The target is a DUF3231 family protein from Priestia megaterium: MALIRRNRKLQKKNRLTSPEMANLWTHYIRETLSICVNKYMLHTIPDPEIHSLFQTALHYSLKHIDTLKALFKKEKFPIPKGFTEEDVNLEAPPLFTDVLCLKSLYMMSTHGHNEM

The starting design is a 94-residue minibinder: SGELLDAFLALLQEAKNEPHISEEQIEQVKEVAKEAMKELLEQLQEAEKKLDEDDDDETEEEIEDIADQLFMVMFGYFAFQQLVQQQAAQEAQN

Predicted structure:
Amino acid sequence: MALIRRNRKLQKKNRLTSPEMANLWTHYIRETLSICVNKYMLHTIPDPEIHSLFQTALHYSLKHIDTLKALFKKEKFPIPKGFTEEDVNLEAPPLFTDVLCLKSLYMMSTHGHNEM
Amino acid sequence: SGELLDAFLALLQEAKNEPHISEEQIEQVKEVAKEAMKELLEQLQEAEKKLDEDDDDETEEEIEDIADQLFMVMFGYFAFQQLVQQQAAQEAQN
């Protein structure tokens, strides 16, 4: 049974389980990283079409962050620190390799376990 | 769709394995990233509209899947730009 995928449904529950909180944490961390990458790319991208696409993506990430913050407040759970602009290193090809590879493996593993 | 994401990730893996990333590869990655982001953002926008009209479990799952794919394209493109910048700096030094 998929218990953790619905922010609105989670807002209606009295208490969140440990797996549900872990899932919210994961989404929050991803969204903060996405926001950091977006803001950096919006500052540096010269192609106007790609720039517009990143602006649109940033809009949705900010919307999702607001929803997640509301859930953490309802549960009286501290809002996680997450990623900041200082966490995005311009000189880090290893970061690209490690994060992309790790994220792909995590998504494959989590999706396969939770599909039933 | 997931086919554009798979094509994008394959291009990134090929570029990572090259001793020198060609200008042709740089343009190809850029164009596939644009097309993948365009398609994913259109899907996300439509799914978000559906969710606003009708709070539906399938639509929330769809949004999560689209957002994950979009994140991979965006972060993959960011990291690819870092590789290209690093290559350019190394070659200018030589």

The binder's second and third helices lie across a mostly helical site. Target L33, V37, M41, I50, L53 and F54 form a nonpolar surface, bordered by acidic D47 and E49 and by R30, Y60, K63 and H64. All structures and outcomes here are computed predictions, not assay results. Each step mutates the parent, meaning the best design so far, and is compared with it.

Problem: Binder M37, in helix 2, rests against target L53 and F54. Does M37E make the binder stick better?

Solution: No, predicted binding is far worse, and no reliable bound arrangement emerges. The likely cause is the cost of burying a carboxylate against nonpolar side chains.

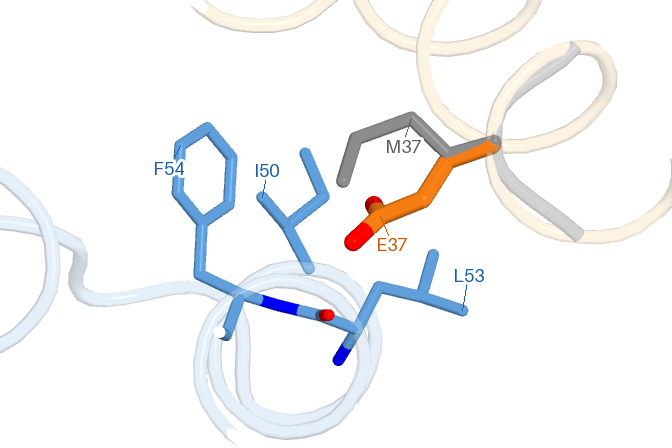
M37E is overlaid on the parent's pose near target I50, L53 and F54, with the old side chain gray, the new one orange and target residues blue. Each close-up shows one of several predicted models, with close polar atoms joined by dashes; some don't hold up in repeat predictions, and the text doesn't count them.

Problem: Binder K16 touches target T97, L41 meets target L53, T56 and A57, E48 engages target Y60, K63 and H64, and E61 grazes target A2 and R5. What does K16R/L41R/E48K/E61R do to engagement?

Solution: Engagement is probably much weaker, and the binder cannot be placed with confidence. Charge at nonpolar position 41 and repulsion between binder K48 and target K63 are plausible causes, though neither is tested alone.

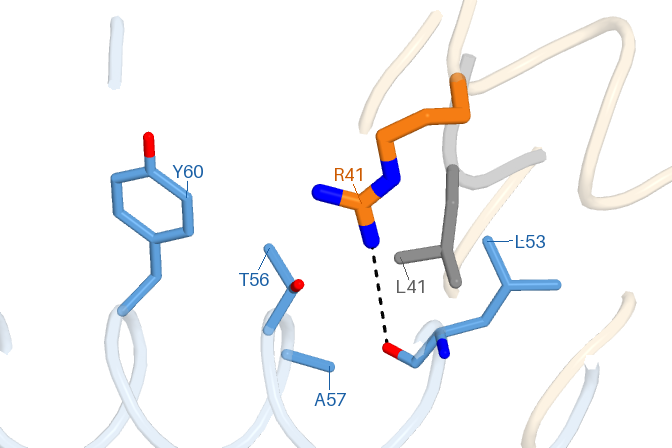
L41R is shown with target L53, T56, A57 and Y60.

Problem: Binder F71, in helix 3, lies against target R30, L33 and S34. How does F71V change binding?

Solution: It erodes predicted binding. The binder shifts, V71 meets target M108 instead, and polar links to target K63 and H64 disappear. Valine is probably too short to fill the ring's place.

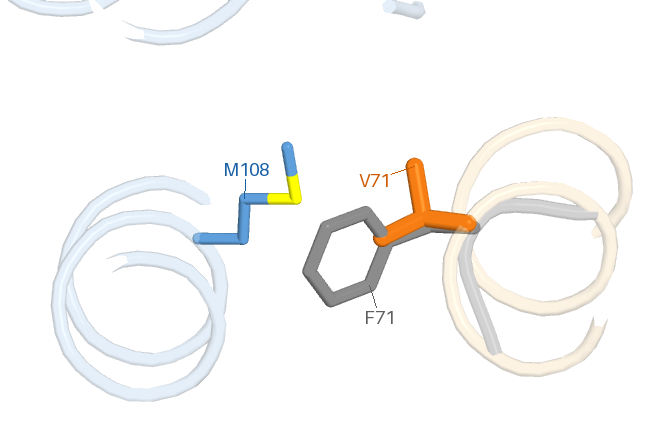
F71V is shown near target M108, with the parent overlaid on the variant's pose.

Problem: Binder L12 has no lasting contact, L41 meets target L53, T56 and A57, and binder A67 and A79 graze target R30 and F96, respectively. If built, would L12K/L41F/A67V/A79V beat the parent?

Solution: Probably not; it is predicted to fall far short. Binder K12 pairs with target D98, F41 adds target Y60, V67 meets target L3 and V79 rests on target F96. The larger side chains may displace the binder, which shifts and loses links to target K63 and H64.

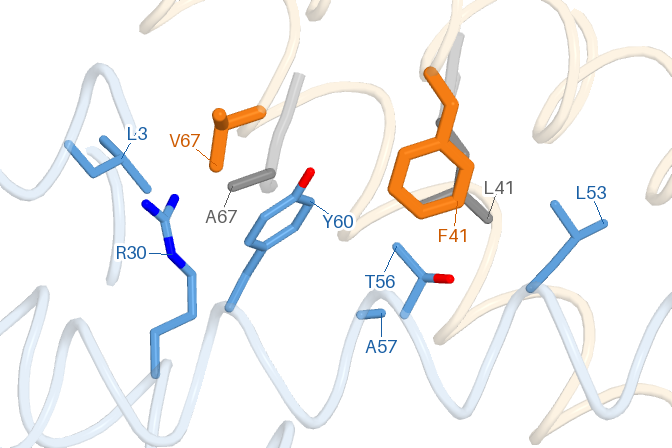
L41F and A67V are shown with target L3, R30, L53, T56, A57 and Y60.

Problem: Binder Q82, in helix 3, only brushes target Y40. Could Q82N weaken the interaction?

Solution: Unlikely; predicted binding stays similar. The shorter amide touches target P93, while binder D52 loses its salt bridge to target K63. Position 82 seems peripheral, and the starting design remains the parent.

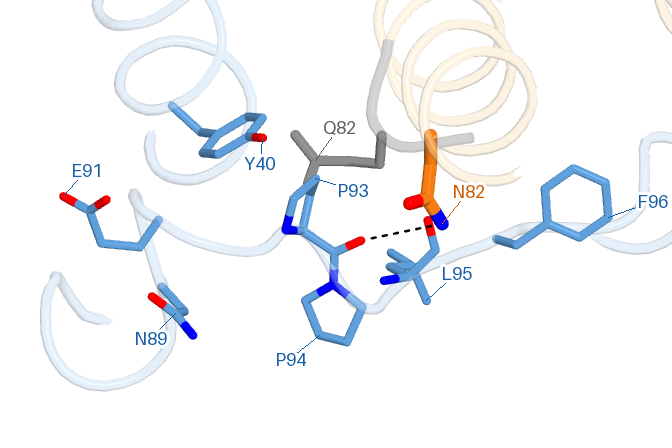
Q82N is shown with target residues including Y40, P93 and F96.

Problem: Binder L41 meets target L53, T56 and A57, L44 and, faintly, Q45 touch target Y60, and binder D68 pairs with target R30. Does L41M/L44V/Q45V/D68E improve binding?

Solution: No, computed binding stays roughly where it was. In a shifted pose, binder M41 keeps target L53 and T56, V44 meets target M1, V45 has no steady partner and E68 loses the salt bridge. New contacts elsewhere, such as binder M37 with target I50, may offset the losses.

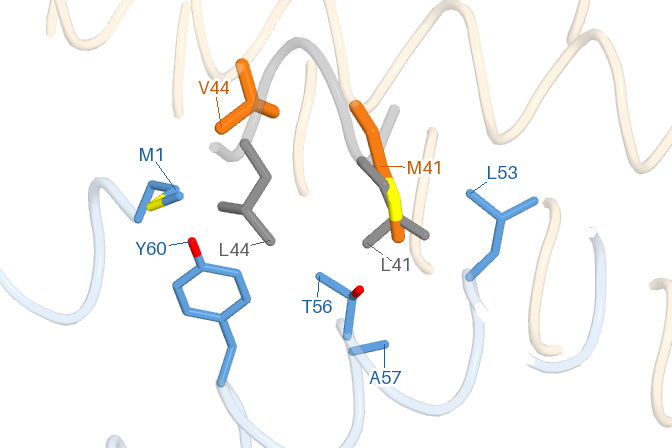
L41M and L44V are shown with target M1, L53, T56, A57 and Y60.

Problem: Binder K16 touches target T97, K34 bridges target D47 and E49 beside I50, L44 meets target Y60, and M72 grazes target K103. What does K16N/K34F/L44F/M72N do to engagement?

Solution: Much weaker engagement is predicted, with no dependable pose. Lost salt bridges or crowding by the new rings could contribute, but the mutations cannot be judged separately.

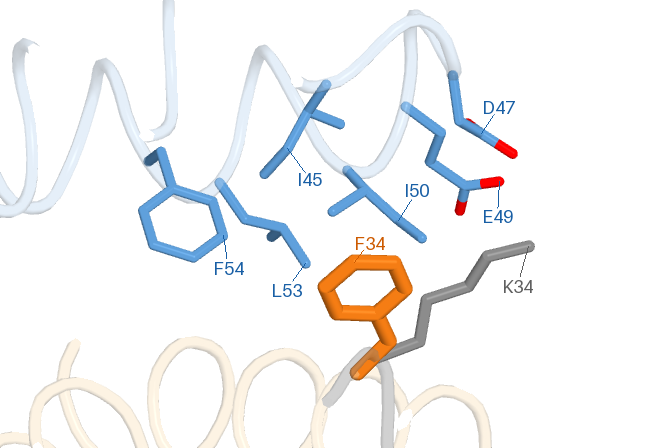
K34F is shown with target residues including D47, E49, I50 and L53.

Problem: Binder A67, in helix 3, scarcely reaches target R30. How does A67R change binding?

Solution: It boosts predicted binding. R67 lies against target H64 and hydrogen-bonds to it, while binder E48 gives up its own bond to that histidine and D52 loses target K63. Arginine's reach probably secures a polar partner unavailable to alanine. This variant becomes the parent.

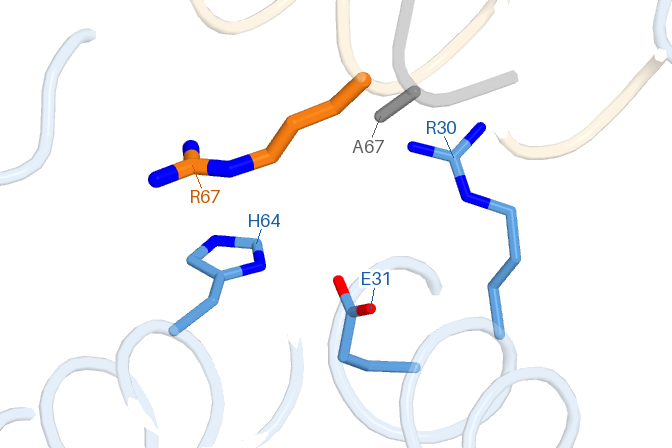
A67R is shown with target R30, E31 and H64.

Problem: Binder M74, in helix 3, sits against target N38, F54 and A57. Would an M74E variant beat the parent?

Solution: Probably not; they are predicted to be about even. E74 keeps contact with target F54 and hydrogen-bonds to target S34, which may repay some of the cost of taking its charge out of water. The mutation is not kept.

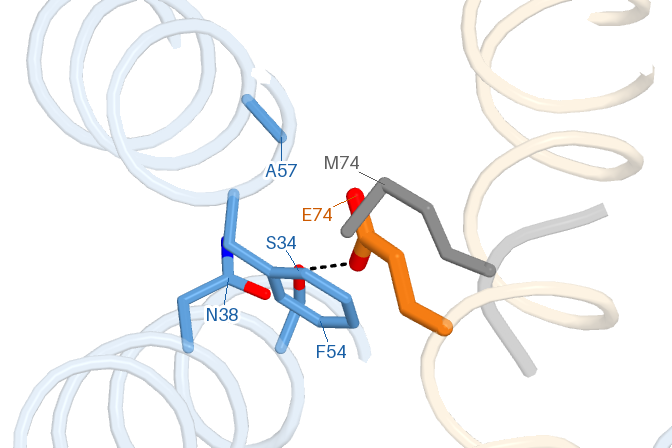
M74E is shown with target S34, N38, F54 and A57.

Problem: Binder D54 sits in a loop without a steady target partner. Could D54E weaken the interaction?

Solution: Unlikely; modelled binding stays similar. The glutamate also lacks a partner and preserves the charge, which probably explains the tie despite new contacts elsewhere with target D98 and Y106.

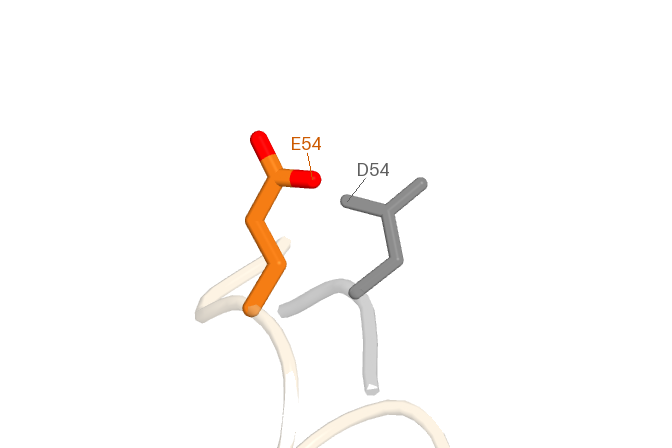
D54E is shown with no target residue near enough to draw.

Problem: Binder F78, in helix 3, nestles against target V37, Y40 and M41. Does F78E make the binder stick better?

Solution: No, predicted binding is worse. The binder adopts a different pose, where E78 forms a salt bridge with target K103. That pairing apparently cannot replace an aromatic ring on a nonpolar patch.

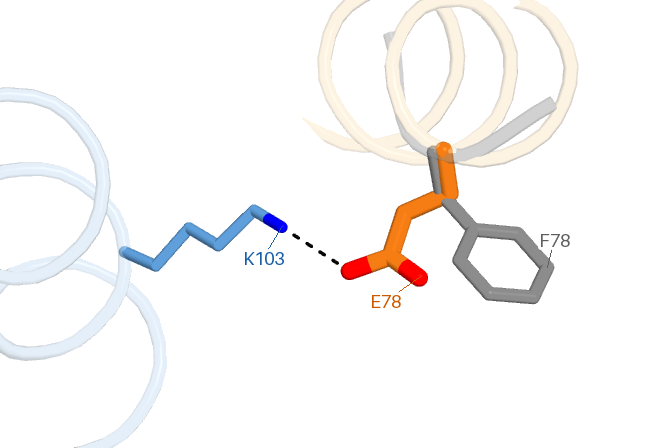
F78E is shown near target K103, with the parent overlaid on the variant's pose.

Problem: Binder E60 and E61 touch target R6, R67 bonds to target H64, and A79 brushes target T97. What follows for engagement from E60D/E61D/R67H/A79Y?

Solution: It is probably far weaker. The binder shifts, leaving its D60, D61 and H67 with only glancing contacts, while Y79 meets target F96 and D98. Losing arginine's hydrogen bond plausibly contributes, although the other mutations may matter too.

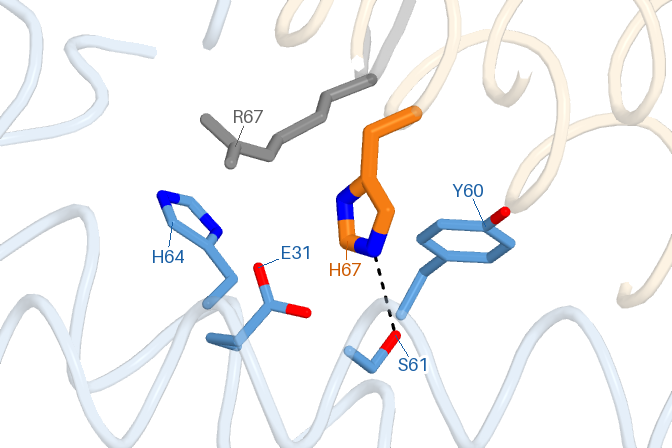
R67H is shown with target E31, Y60, S61 and H64.

Problem: Binder E61, early in helix 3, leans on target R6. How does E61A change binding?

Solution: It leaves predicted binding about as is. A61 has no steady partner, and neighbouring contacts with target R6 and R8 also lapse, suggesting that this edge contributes little.

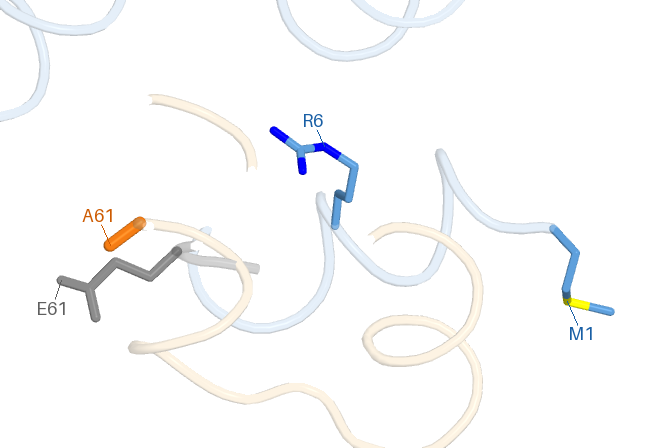
E61A is shown with target M1 and R6.

Problem: Binder K34 bridges target D47 and E49, E48 touches target Y60, D55 pairs with target R8, and A79 brushes target T97. If built, would K34M/E48Q/D55S/A79V beat the parent?

Solution: Probably not; the prediction is roughly a tie. In a shifted pose, binder M34 lies on target E49, I50 and L53, V79 meets target C101 and L102, and binder Q48 and S55 lack steady contacts. Added nonpolar packing may balance the lost salt bridges.

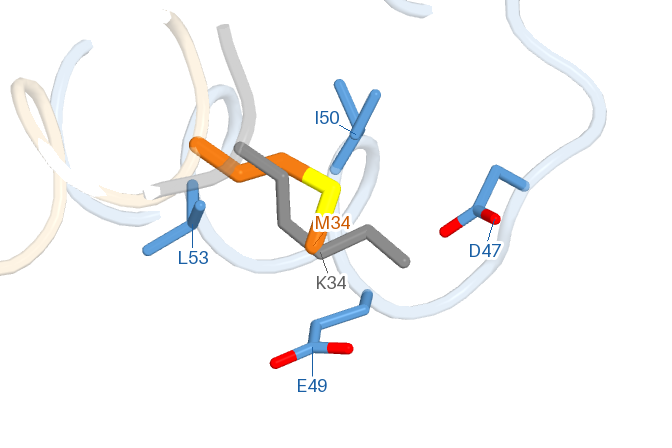
K34M is shown with target D47, E49, I50 and L53.

Problem: Binder L9 has no lasting contact, L41 meets target L53, T56, A57 and Y60, E61 touches target R6, and E64 grazes target R6, H27 and H64. Could L9E/L41I/E61G/E64R weaken the interaction?

Solution: Yes, it is predicted to. The pose shifts, binder I41 keeps only target L53 and T56, and binder E9 and G61 lack partners. R64 touches target H27 but approaches the positive target R30. Repulsion, reduced packing and a helix-loosening glycine may together outweigh a new salt bridge from binder R67 to target E31.

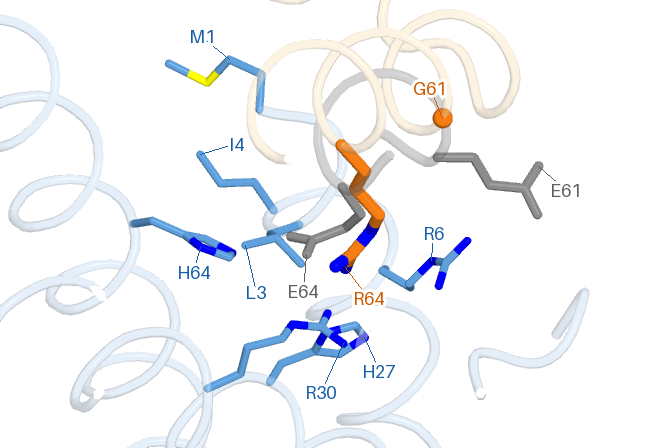
E64R and E61G are shown with target residues including R6, H27, R30 and H64.

Problem: Binder E48 touches target Y60, E61 meets target R6, E64 grazes target R6, H27 and H64, and D65 brushes target H111. Does E48D/E61V/E64A/D65N improve binding?

Solution: No, computed binding stays about level. With the binder shifted, D48 touches target Y60 and pairs with target K63, A64 meets target H27, and binder V61 and N65 make little or no contact. These gains may cancel losses at target R6, R8 and K9. The parent still carries only A67R.

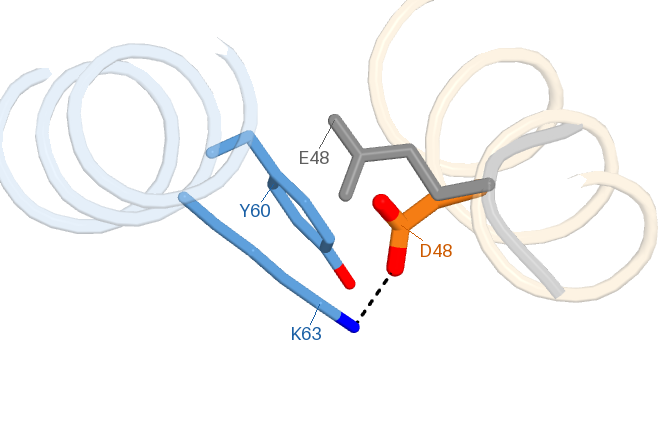
E48D is shown near target Y60 and K63, with the parent overlaid on the variant's pose.

Problem: Binder M37 rests on target L53 and F54, D68 pairs with target R30, F75 meets target L33 and V37, and Q81 touches target M41. What does M37L/D68E/F75M/Q81R do to engagement?

Solution: Stronger engagement is predicted, and the mutations are kept. Binder L37 and M75 preserve their nonpolar contacts, while R81 keeps target M41 and adds a hydrogen bond to the backbone of target T44. E68 loses the salt bridge to target R30, but binder E64 takes it over. The added bond and adjusted packing may both help, though no single mutation can be credited.

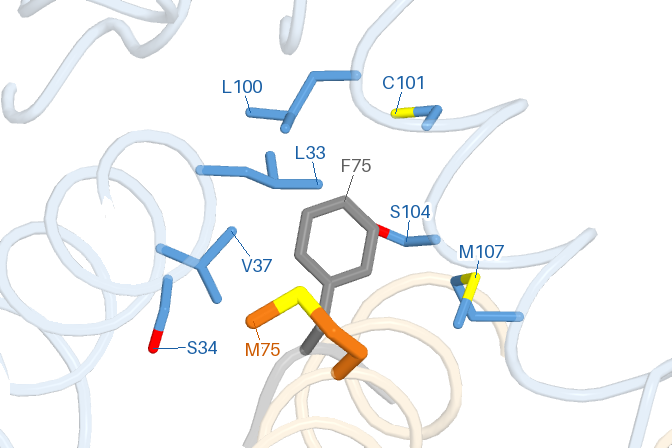
F75M is shown with target residues including L33, S34 and V37.

The best design overall carries M37L/A67R/D68E/F75M/Q81R and is predicted to bind far better than the start: SGELLDAFLALLQEAKNEPHISEEQIEQVKEVAKEALKELLEQLQEAEKKLDEDDDDETEEEIEDIREQLFMVMMGYFAFRQLVQQQAAQEAQN

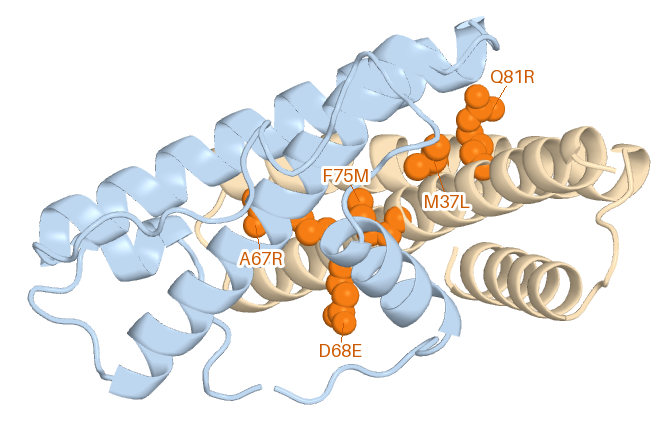
The final complex shows the target in pale blue, the binder in pale orange and side chains that differ from the start as orange spheres.

The predictions favor a nonpolar core at the interface. On the binder, that means leucine or methionine at 37 against target L53 and F54, leucine at 41, phenylalanine at 71 and 78, and methionine or phenylalanine at 75, supported by M74 and Y77. Around this core they favor long polar side chains: arginine at 67 for target H64, an acid within reach of target R30, and possibly arginine at 81 for the backbone of target T44.

They disfavor glutamate at binder positions 37 and 78 and a small side chain at 71. Positive charge at 41, 48 or 64 is also suspect, though seen only in combined mutations. Binder positions 54, 61 and 82 tolerate the single substitutions tried, and 74 accepts glutamate, probably because target S34 offers it a hydrogen bond.